The target is an MmcQ/YjbR family DNA-binding protein from Actinomycetota.

Target sequence: MVQHDDDVPDELVEPLREICMGLPGVYEEQAWIGTRWRVRGRTFAHVLCIEPDHDIVYTRVAGGGRTEPLPLLTFRAPPDDLAALVSAGPPYFKGSWGRDVVVLVLPDDDVDWTEIAELVTESYCVLAPKKLVAQVRRPS

Starting nanobody, numbered sequentially along the chain: EVQLVESGGGLVQPGRSLTLSCAASGFTGPPSYMGWYRQAPGKQRELVAAIFDELTKYADSVKGRFTISRDNAKNSIYLQMNSLRPEDTALYYCAANSADDYYDYWGQGTQVTVSS

Here is the predicted structure of the unmutated complex.
């Protein structure tokens, strides 16, 4: 079985790029898998695809018998948001690494890009230097 | 203090095998990913293999020959390198992404030389 870890659909990457690259001091990298956006060497958003037959919590709970790769967006959340998102359950999961990482399984259709922009911007604000955070225009 | 310490490099003949080890210390929790990169003289550093959660990725040039594995109890990763070729000659670095601060950390590297 050939896994194409770097093949995140353009319809997901392009809106994320616009959101992330609109934040101060952000740069994009091709990660070891998928695409990540970083500020001062820290990753605040990472989009990747996993094969649906991997036996991990994301595919078991949110894979739903899919045959196509499952797109994941990872980001950090402040403590109150983390509690709310994880408590809401799928498609949100607590990441198995770090204290405040959320994994969101992105839907096939009708992604709520306004909500994604808010989540990603807040993740940026958790990680970025205060001087850069002060330059951020928060979505309202 | 975060440290990544590689070991297991050496000089081997083509077609032989080596196992590299990387021990991680100083992380507050498990790294979000760990992996192996290599850099040959005059070339850019390139991904060899990586592990994120339970996902693995390999460079095309090593698929079927190299295997990455992780021992969470020892906070270590390994690279089993089989059927070594002269073009595998490089300085091999362990890398990890800290789950606490999301910075990438690098070891000092271990040299692998494949020569007849």
């Amino acid at each position: 079985m050939v896994q194409h870890d770097d093949d995140v659909p353009d319809e997901l990457v392009e809106p994320l790029r616009e959101i992330c690259m609109g934040l101060p001091g952000v740069y994009e990298e091709q990660a070891w898998i998928g695409t990540r956006w970083r500020v001062r060497g820290r990753t605040f958003a990472h989009v990747l695809c996993i094969e649906p037959d991997h036996d991990i919590v994301y595919t078991r709970v949110a894979g739903g018998g899919r045959t196509e790769p499952l797109p994941l967006l990872t980001f950090r959340a402040p403590p109150d948001d983390l509690a709310a998102l994880v408590s809401a359950g799928p498609p949100y999961f607590k990441g198995s690494w770090g204290r405040d990482v959320v994994v969101l399984v992105l839907p096939d259709d009708d992604v709520d890009w306004t909500e994604i922009a808010e989540l990603v911007t807040e993740s940026y604000c958790v990680l970025a230097p205060k001087k850069l955070v002060a330059q951020v225009r928060r979505p309202s | 203090e975060v440290q990544l310490v590689e070991s297991g490099g050496g000089l081997v003949q083509p077609g032989r095998s080596l196992t590299l080890s990387c021990a991680a210390s100083g992380f507050t929790g498990p790294p979000s990913y760990m992996g192996w990169y290599r850099q040959a003289p005059g070339k850019q550093r390139e991904l060899v293999a990586a592990i994120f959660d339970e996902l693995t990725k390999y460079a095309d040039s090593v698929k079927g020959r190299f295997t990455i594995s992780r021992d969470n109890a020892k906070n270590s990763i390994y690279l089993q390198m089989n059927s070594l070729r002269p073009e595998d000659t490089a300085l091999y670095y362990c890398a990890a992404n800290s789950a606490d601060d999301y910075y990438d950390y690098w070891g000092q590297g271990t040299q692998v030389t494949v020569s007849s």

All structures and binding effects here are computed, and only experiments could confirm them.

## Positions 53 and 104

What happens when the binder takes Asp53 to Leu and Asp104 to Trp together?

Computed binding goes down sharply from the starting baseline. Asp53 in CDR2 hydrogen-bonds to target Ser96, and Asp104 in CDR3 forms salt bridges with target Arg36 and Arg38. Neither replacement is acidic, and the variant cannot be placed reliably. Each substitution's share of the loss is unknown.

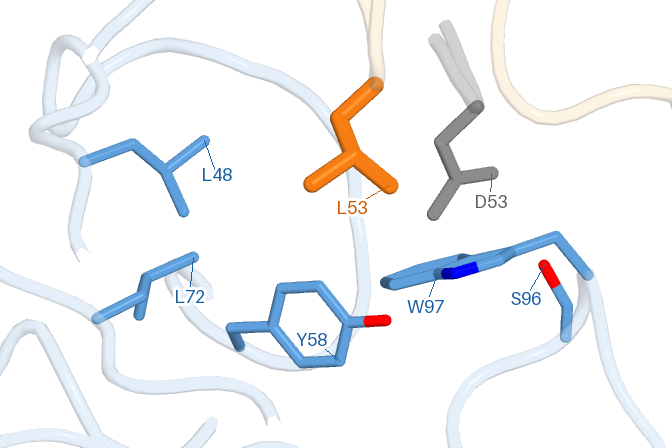
Binder Asp53 (gray) to Leu (orange), with target residues in blue, including Tyr58, Ser96 and Trp97. Each close-up shows one of several predicted models, with close polar atoms joined by dashes; the text goes by what most predictions agree on, which may be fewer bonds.

## Position 29

Does Gly29 to Ser in the binder's CDR1 make a difference?

The predicted effect is neutral, so the baseline stays. Neither residue keeps steady contact with the target.

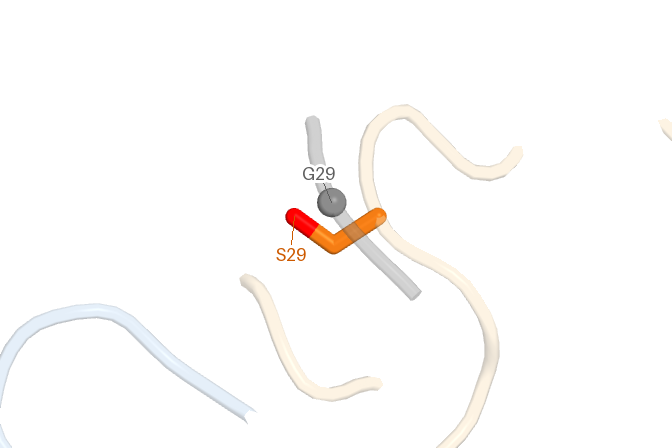
Binder Gly29 to Ser, with no target residue close enough to draw.

## Position 54

What does reversing a binder charge, Glu54 to Arg, do?

Computed binding is about level, and Glu54 is retained. This CDR2 position trades contact with target Ile56 for a hydrogen bond to the target's Asp55 backbone, while binder Leu55 leaves target His54. The gains and losses may cancel.

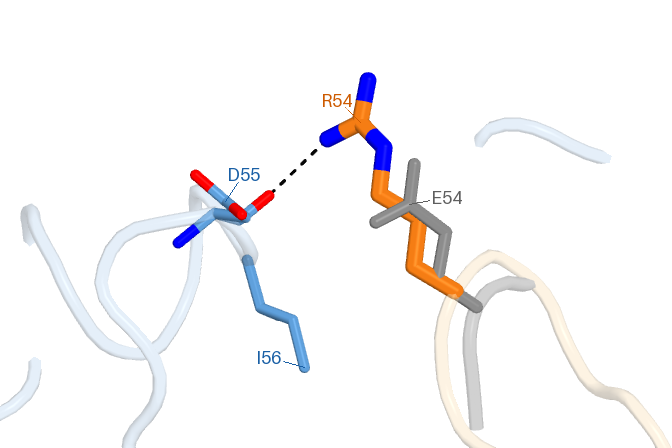
Binder Glu54 to Arg, beside target Asp55 and Ile56.

## Position 32

How does Ser32 to Ile in CDR1 fare?

It is inferior by the score. The small serine lies against target Trp97, whereas the variant has no dependable binding geometry. A bulkier, branched side chain may not fit here.

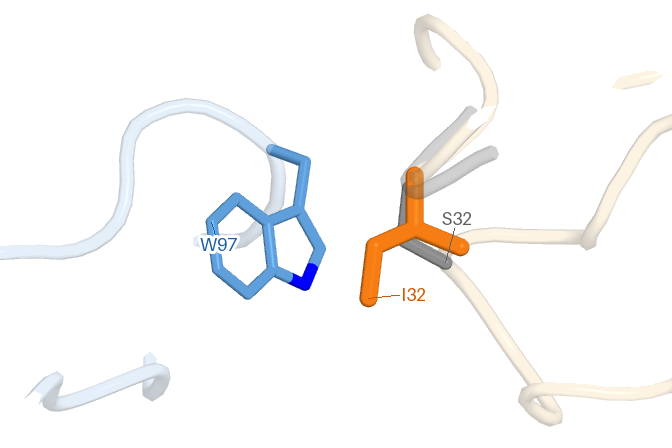
Binder Ser32 to Ile, next to target Trp97.

## Position 101

What follows from Asp101 to Gln in CDR3?

The modelled interface deteriorates, and the binder's placement becomes uncertain. Asp101 meets target Arg42 through a backbone hydrogen bond, which alone does not explain a side-chain preference. Its negative charge may suit the nearby arginine.

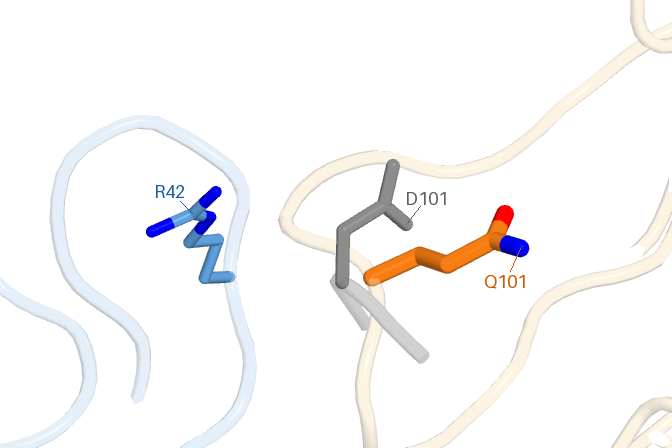
Binder Asp101 to Gln near target Arg42, with the variant laid onto the baseline pose.

## Position 53

What is the effect of Asp53 to Ala in the binder?

It is expected to reduce affinity. Alanine cannot reproduce aspartate's side-chain hydrogen bond to target Ser96, and no clear binding mode emerges, suggesting that this polar link helps seat CDR2.

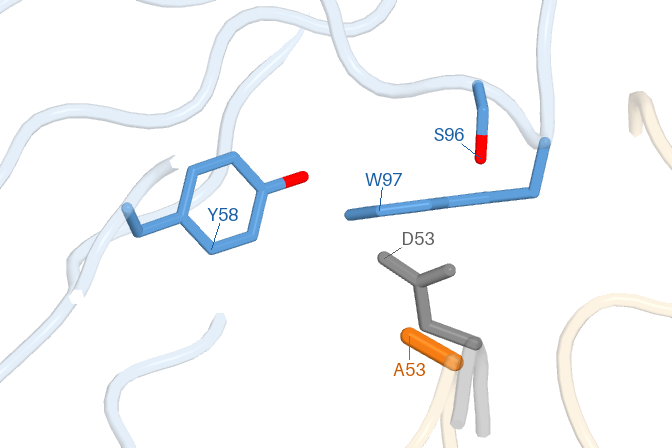
Binder Asp53 to Ala, near target Tyr58, Ser96 and Trp97.

## Position 100

What if binder Asp100 changes to Asn?

Computed binding goes down, with no trustworthy pose. This CDR3 aspartate only grazes target Arg76, so contacts explain little. Since asparagine is similar in size, the lost charge is a plausible cause.

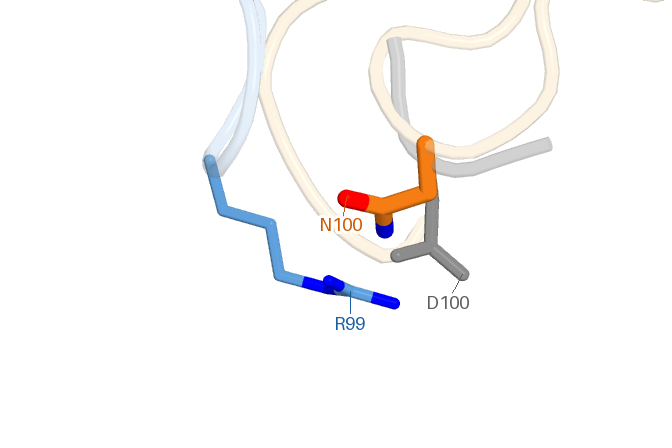
Binder Asp100 to Asn, beside target Arg99.

## Position 101 again

How does the binder respond to Asp101 to Arg?

The predicted effect is strongly negative. The variant's position is too uncertain to tell whether the backbone bond to target Arg42 survives. Repulsion from that arginine would explain why a positive charge costs more than neutral glutamine.

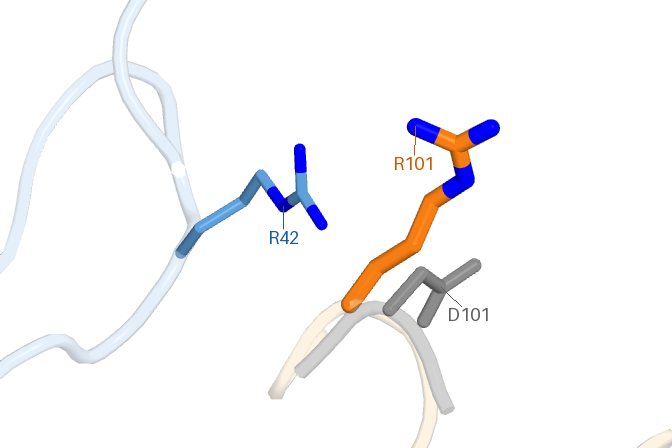
Binder Asp101 to Arg, beside target Arg42.

## Position 102

What does Tyr102 to Phe do in CDR3?

This variant is inferior by the score. Tyrosine nestles among target Arg42, Arg76, Val101 and Leu127. Phenylalanine lacks only the hydroxyl yet leaves the complex poorly defined, hinting that this polar group matters.

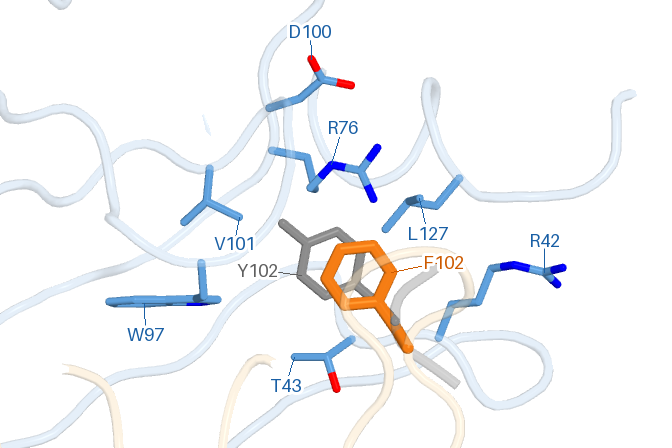
Binder Tyr102 to Phe, among target Arg42, Arg76, Asp100, Val101 and Leu127.

## Position 103

And Tyr103 to Phe, one binder residue along?

Computed binding falls. Tyr103 rests against target Gly41 and Arg42, while the variant has no reliable placement. The hydroxyl seems useful, though the contacts do not show why.

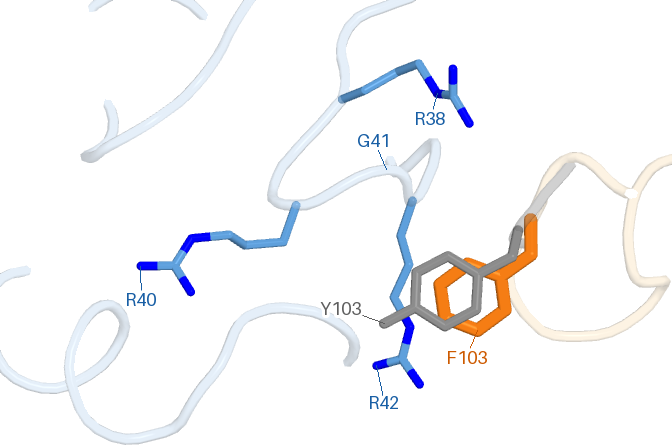
Binder Tyr103 to Phe near target Gly41 and Arg42, with the variant laid onto the baseline pose.

## Position 97

What comes of Asn97 to Glu in CDR3?

The modelled interface improves greatly, and this variant replaces the start as the baseline. Asparagine has no lasting target contact, but glutamate forms a salt bridge with target Arg36 and a hydrogen bond to target Thr43. Its charge and extra reach probably both suit this basic patch.

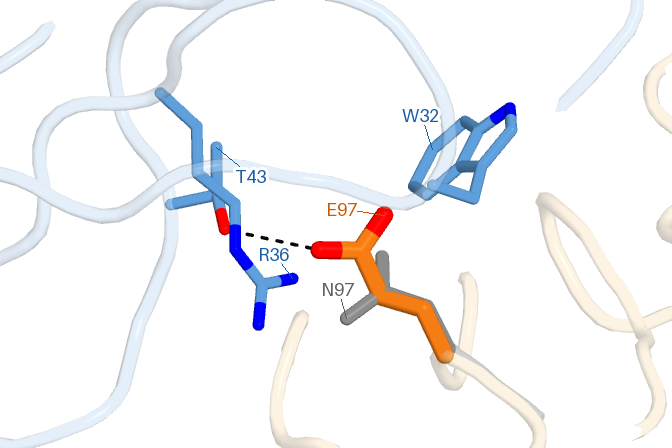
Binder Asn97 to Glu, with target Trp32, Arg36 and Thr43.

## Position 102 again

With Glu97 in place, how does binder Tyr102 to Glu compare?

It is expected to reduce affinity substantially. Tyrosine's packing gives way to glancing contact with target Arg38, Gly41 and Arg42, and the pose shifts. Binder Glu97 gains a salt bridge to target Arg38, but binder Asp101 and Tyr103 lose their hold on target Arg42. The ring appears to help position the loop.

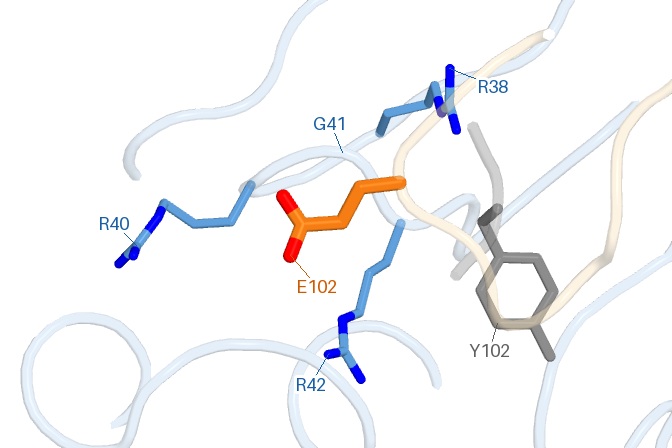
Binder Tyr102 to Glu near target Arg38, Gly41 and Arg42, with the old binder laid onto the new pose.

## Positions 33 and 97

What happens when the binder combines Tyr33 to Asn with Glu97 to Asp?

Computed binding drops steeply, and the pose is unresolved. CDR1 loses a ring that lies against target Trp32, and the shorter acid in CDR3 may not reach target Arg36 and Thr43. Either substitution, or both, could be responsible.

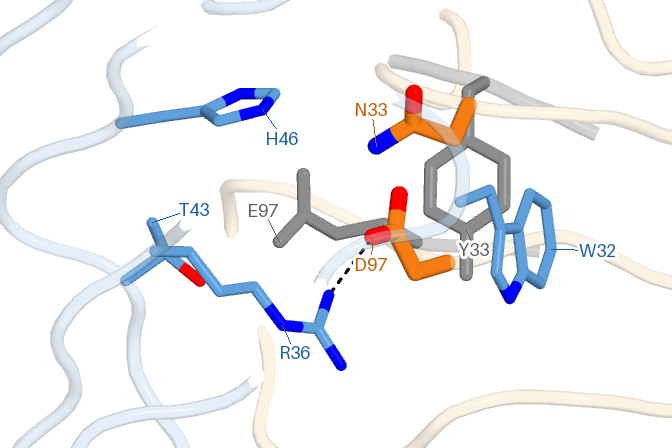
Binder Tyr33 to Asn and Glu97 to Asp, around target Trp32, Arg36 and Thr43.

## Positions 55 and 99

What about Leu55 to His in CDR2 together with Ala99 to Gly in CDR3?

The predicted effect is positive, and both enter the baseline. Leucine contacts target Ile50 and His54, whereas histidine contacts Ile50 and Ile56. Glycine gives up alanine's contact with target Trp97 and just brushes target Gly98 and Arg99. Binder Asp53 also gains a hydrogen bond to target Tyr58. The loops may settle better, but neither substitution can be credited alone.

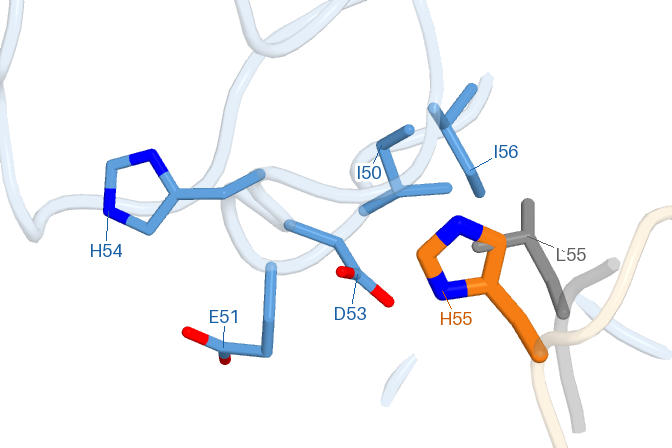
Binder Leu55 to His, near target Ile50, His54 and Ile56.

## Position 99

How does Gly99 to Tyr affect the binder?

The modelled interface deteriorates markedly. The new ring reaches target Thr43, Arg76, Trp97 and Val101, where glycine made little contact. However, binder Tyr102 loses its backbone bond with target Thr43 and its contact with Arg76, and binder Asp101 loses its bond to target Arg42. The added bulk seems to displace its neighbours.

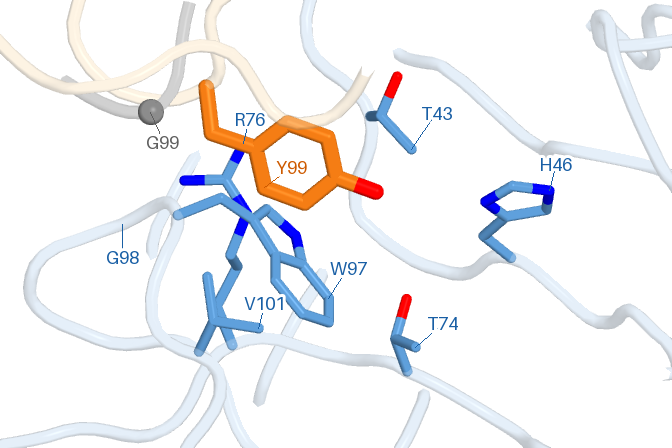
Binder Gly99 to Tyr, among target Thr43, Arg76, Trp97 and Val101.

## Position 102 with His55 and Gly99

What does binder Tyr102 to Glu do on this baseline?

It is far inferior by the score. Glutamate keeps the backbone bond with target Thr43 and forms a salt bridge with target Arg76, but loses tyrosine's contact with target Val101 and hydrogen bond to target Asp100. A charge pair apparently cannot replace the ring and hydroxyl.

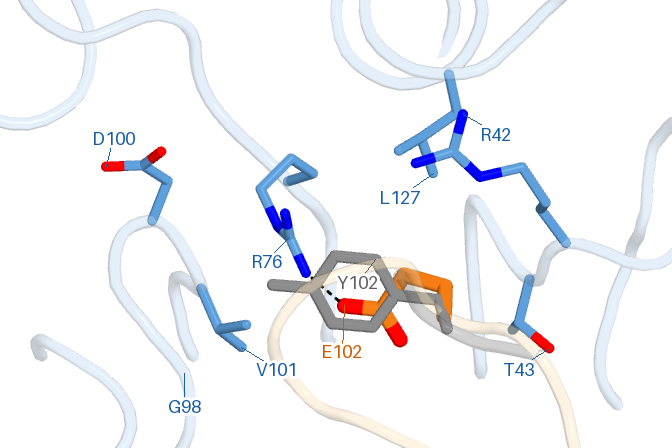
Binder Tyr102 to Glu, with target Thr43, Arg76, Asp100 and Val101.

## Position 29 again

How does Gly29 to Ser fare in a binder carrying His55, Glu97 and Gly99?

Computed binding goes up, and Ser29 joins the baseline. Unlike glycine, serine touches target Gly98. Binder Pro30 gains a backbone hydrogen bond with that residue and leans on target Trp97, while binder Ser32 moves from target Trp97 to Trp32. The same substitution was neutral earlier, so its value seems to depend on the intervening changes.

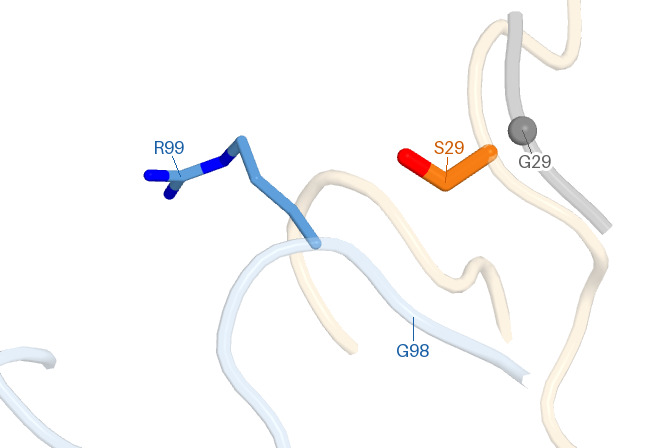
Binder Gly29 to Ser, beside target Gly98 and Arg99.

## Position 33

What results from Tyr33 to Trp in CDR1?

The predicted effect is negative, so Tyr33 stays. Both rings contact target Trp32, but with tryptophan, binder Ser32 returns to target Trp97 and binder Tyr102 loses its links to target Gly98 and Arg99. The larger ring may disturb the surrounding fit.

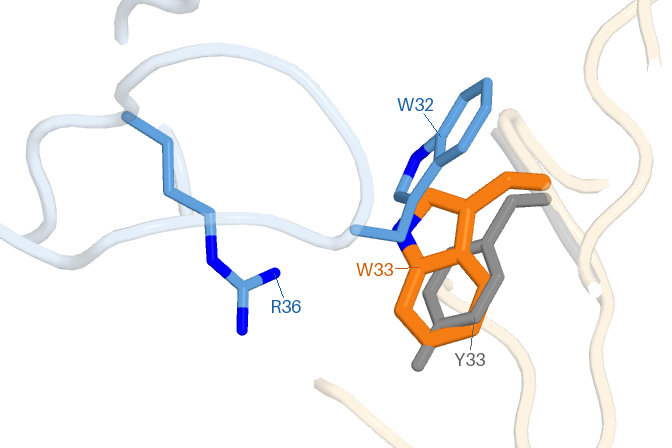
Binder Tyr33 to Trp, near target Trp32 and Arg36.

## What the predictions favor

The best design carries Gly29 to Ser, Leu55 to His, Asn97 to Glu and Ala99 to Gly. Its interface is confidently modelled, and its computed binding is far above the start's.

Final sequence: EVQLVESGGGLVQPGRSLTLSCAASGFTSPPSYMGWYRQAPGKQRELVAAIFDEHTKYADSVKGRFTISRDNAKNSIYLQMNSLRPEDTALYYCAAESGDDYYDYWGQGTQVTVSS

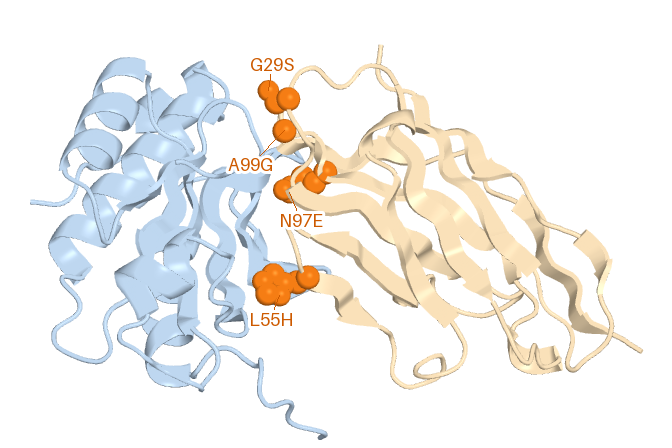
The final complex, with the target pale blue, the binder pale orange and side chains that differ from the start as orange spheres.

The predictions favor an acidic CDR3 facing the target's arginines: binder Glu97 at target Arg36 and Thr43, binder Asp104 at target Arg36 and Arg38, and aspartates at binder positions 100 and 101. They also favor tyrosine at binder positions 102 and 103, with Tyr102 combining packing and hydrogen bonds.

Binder Tyr33 and Phe52 supply aromatic contacts to target Trp32, binder Asp53 bonds to target Tyr58 and Ser96, and binder His55 covers target Ile50 and Ile56. Small residues suit binder positions 29, 32 and 99.

The changes to avoid are added bulk at binder positions 32, 33 and 99, a positive charge at 101, removal of the acid at 53, 100 or 101, and replacement of Tyr102 or Tyr103. New contacts can still lower computed binding when they come at the expense of existing ones.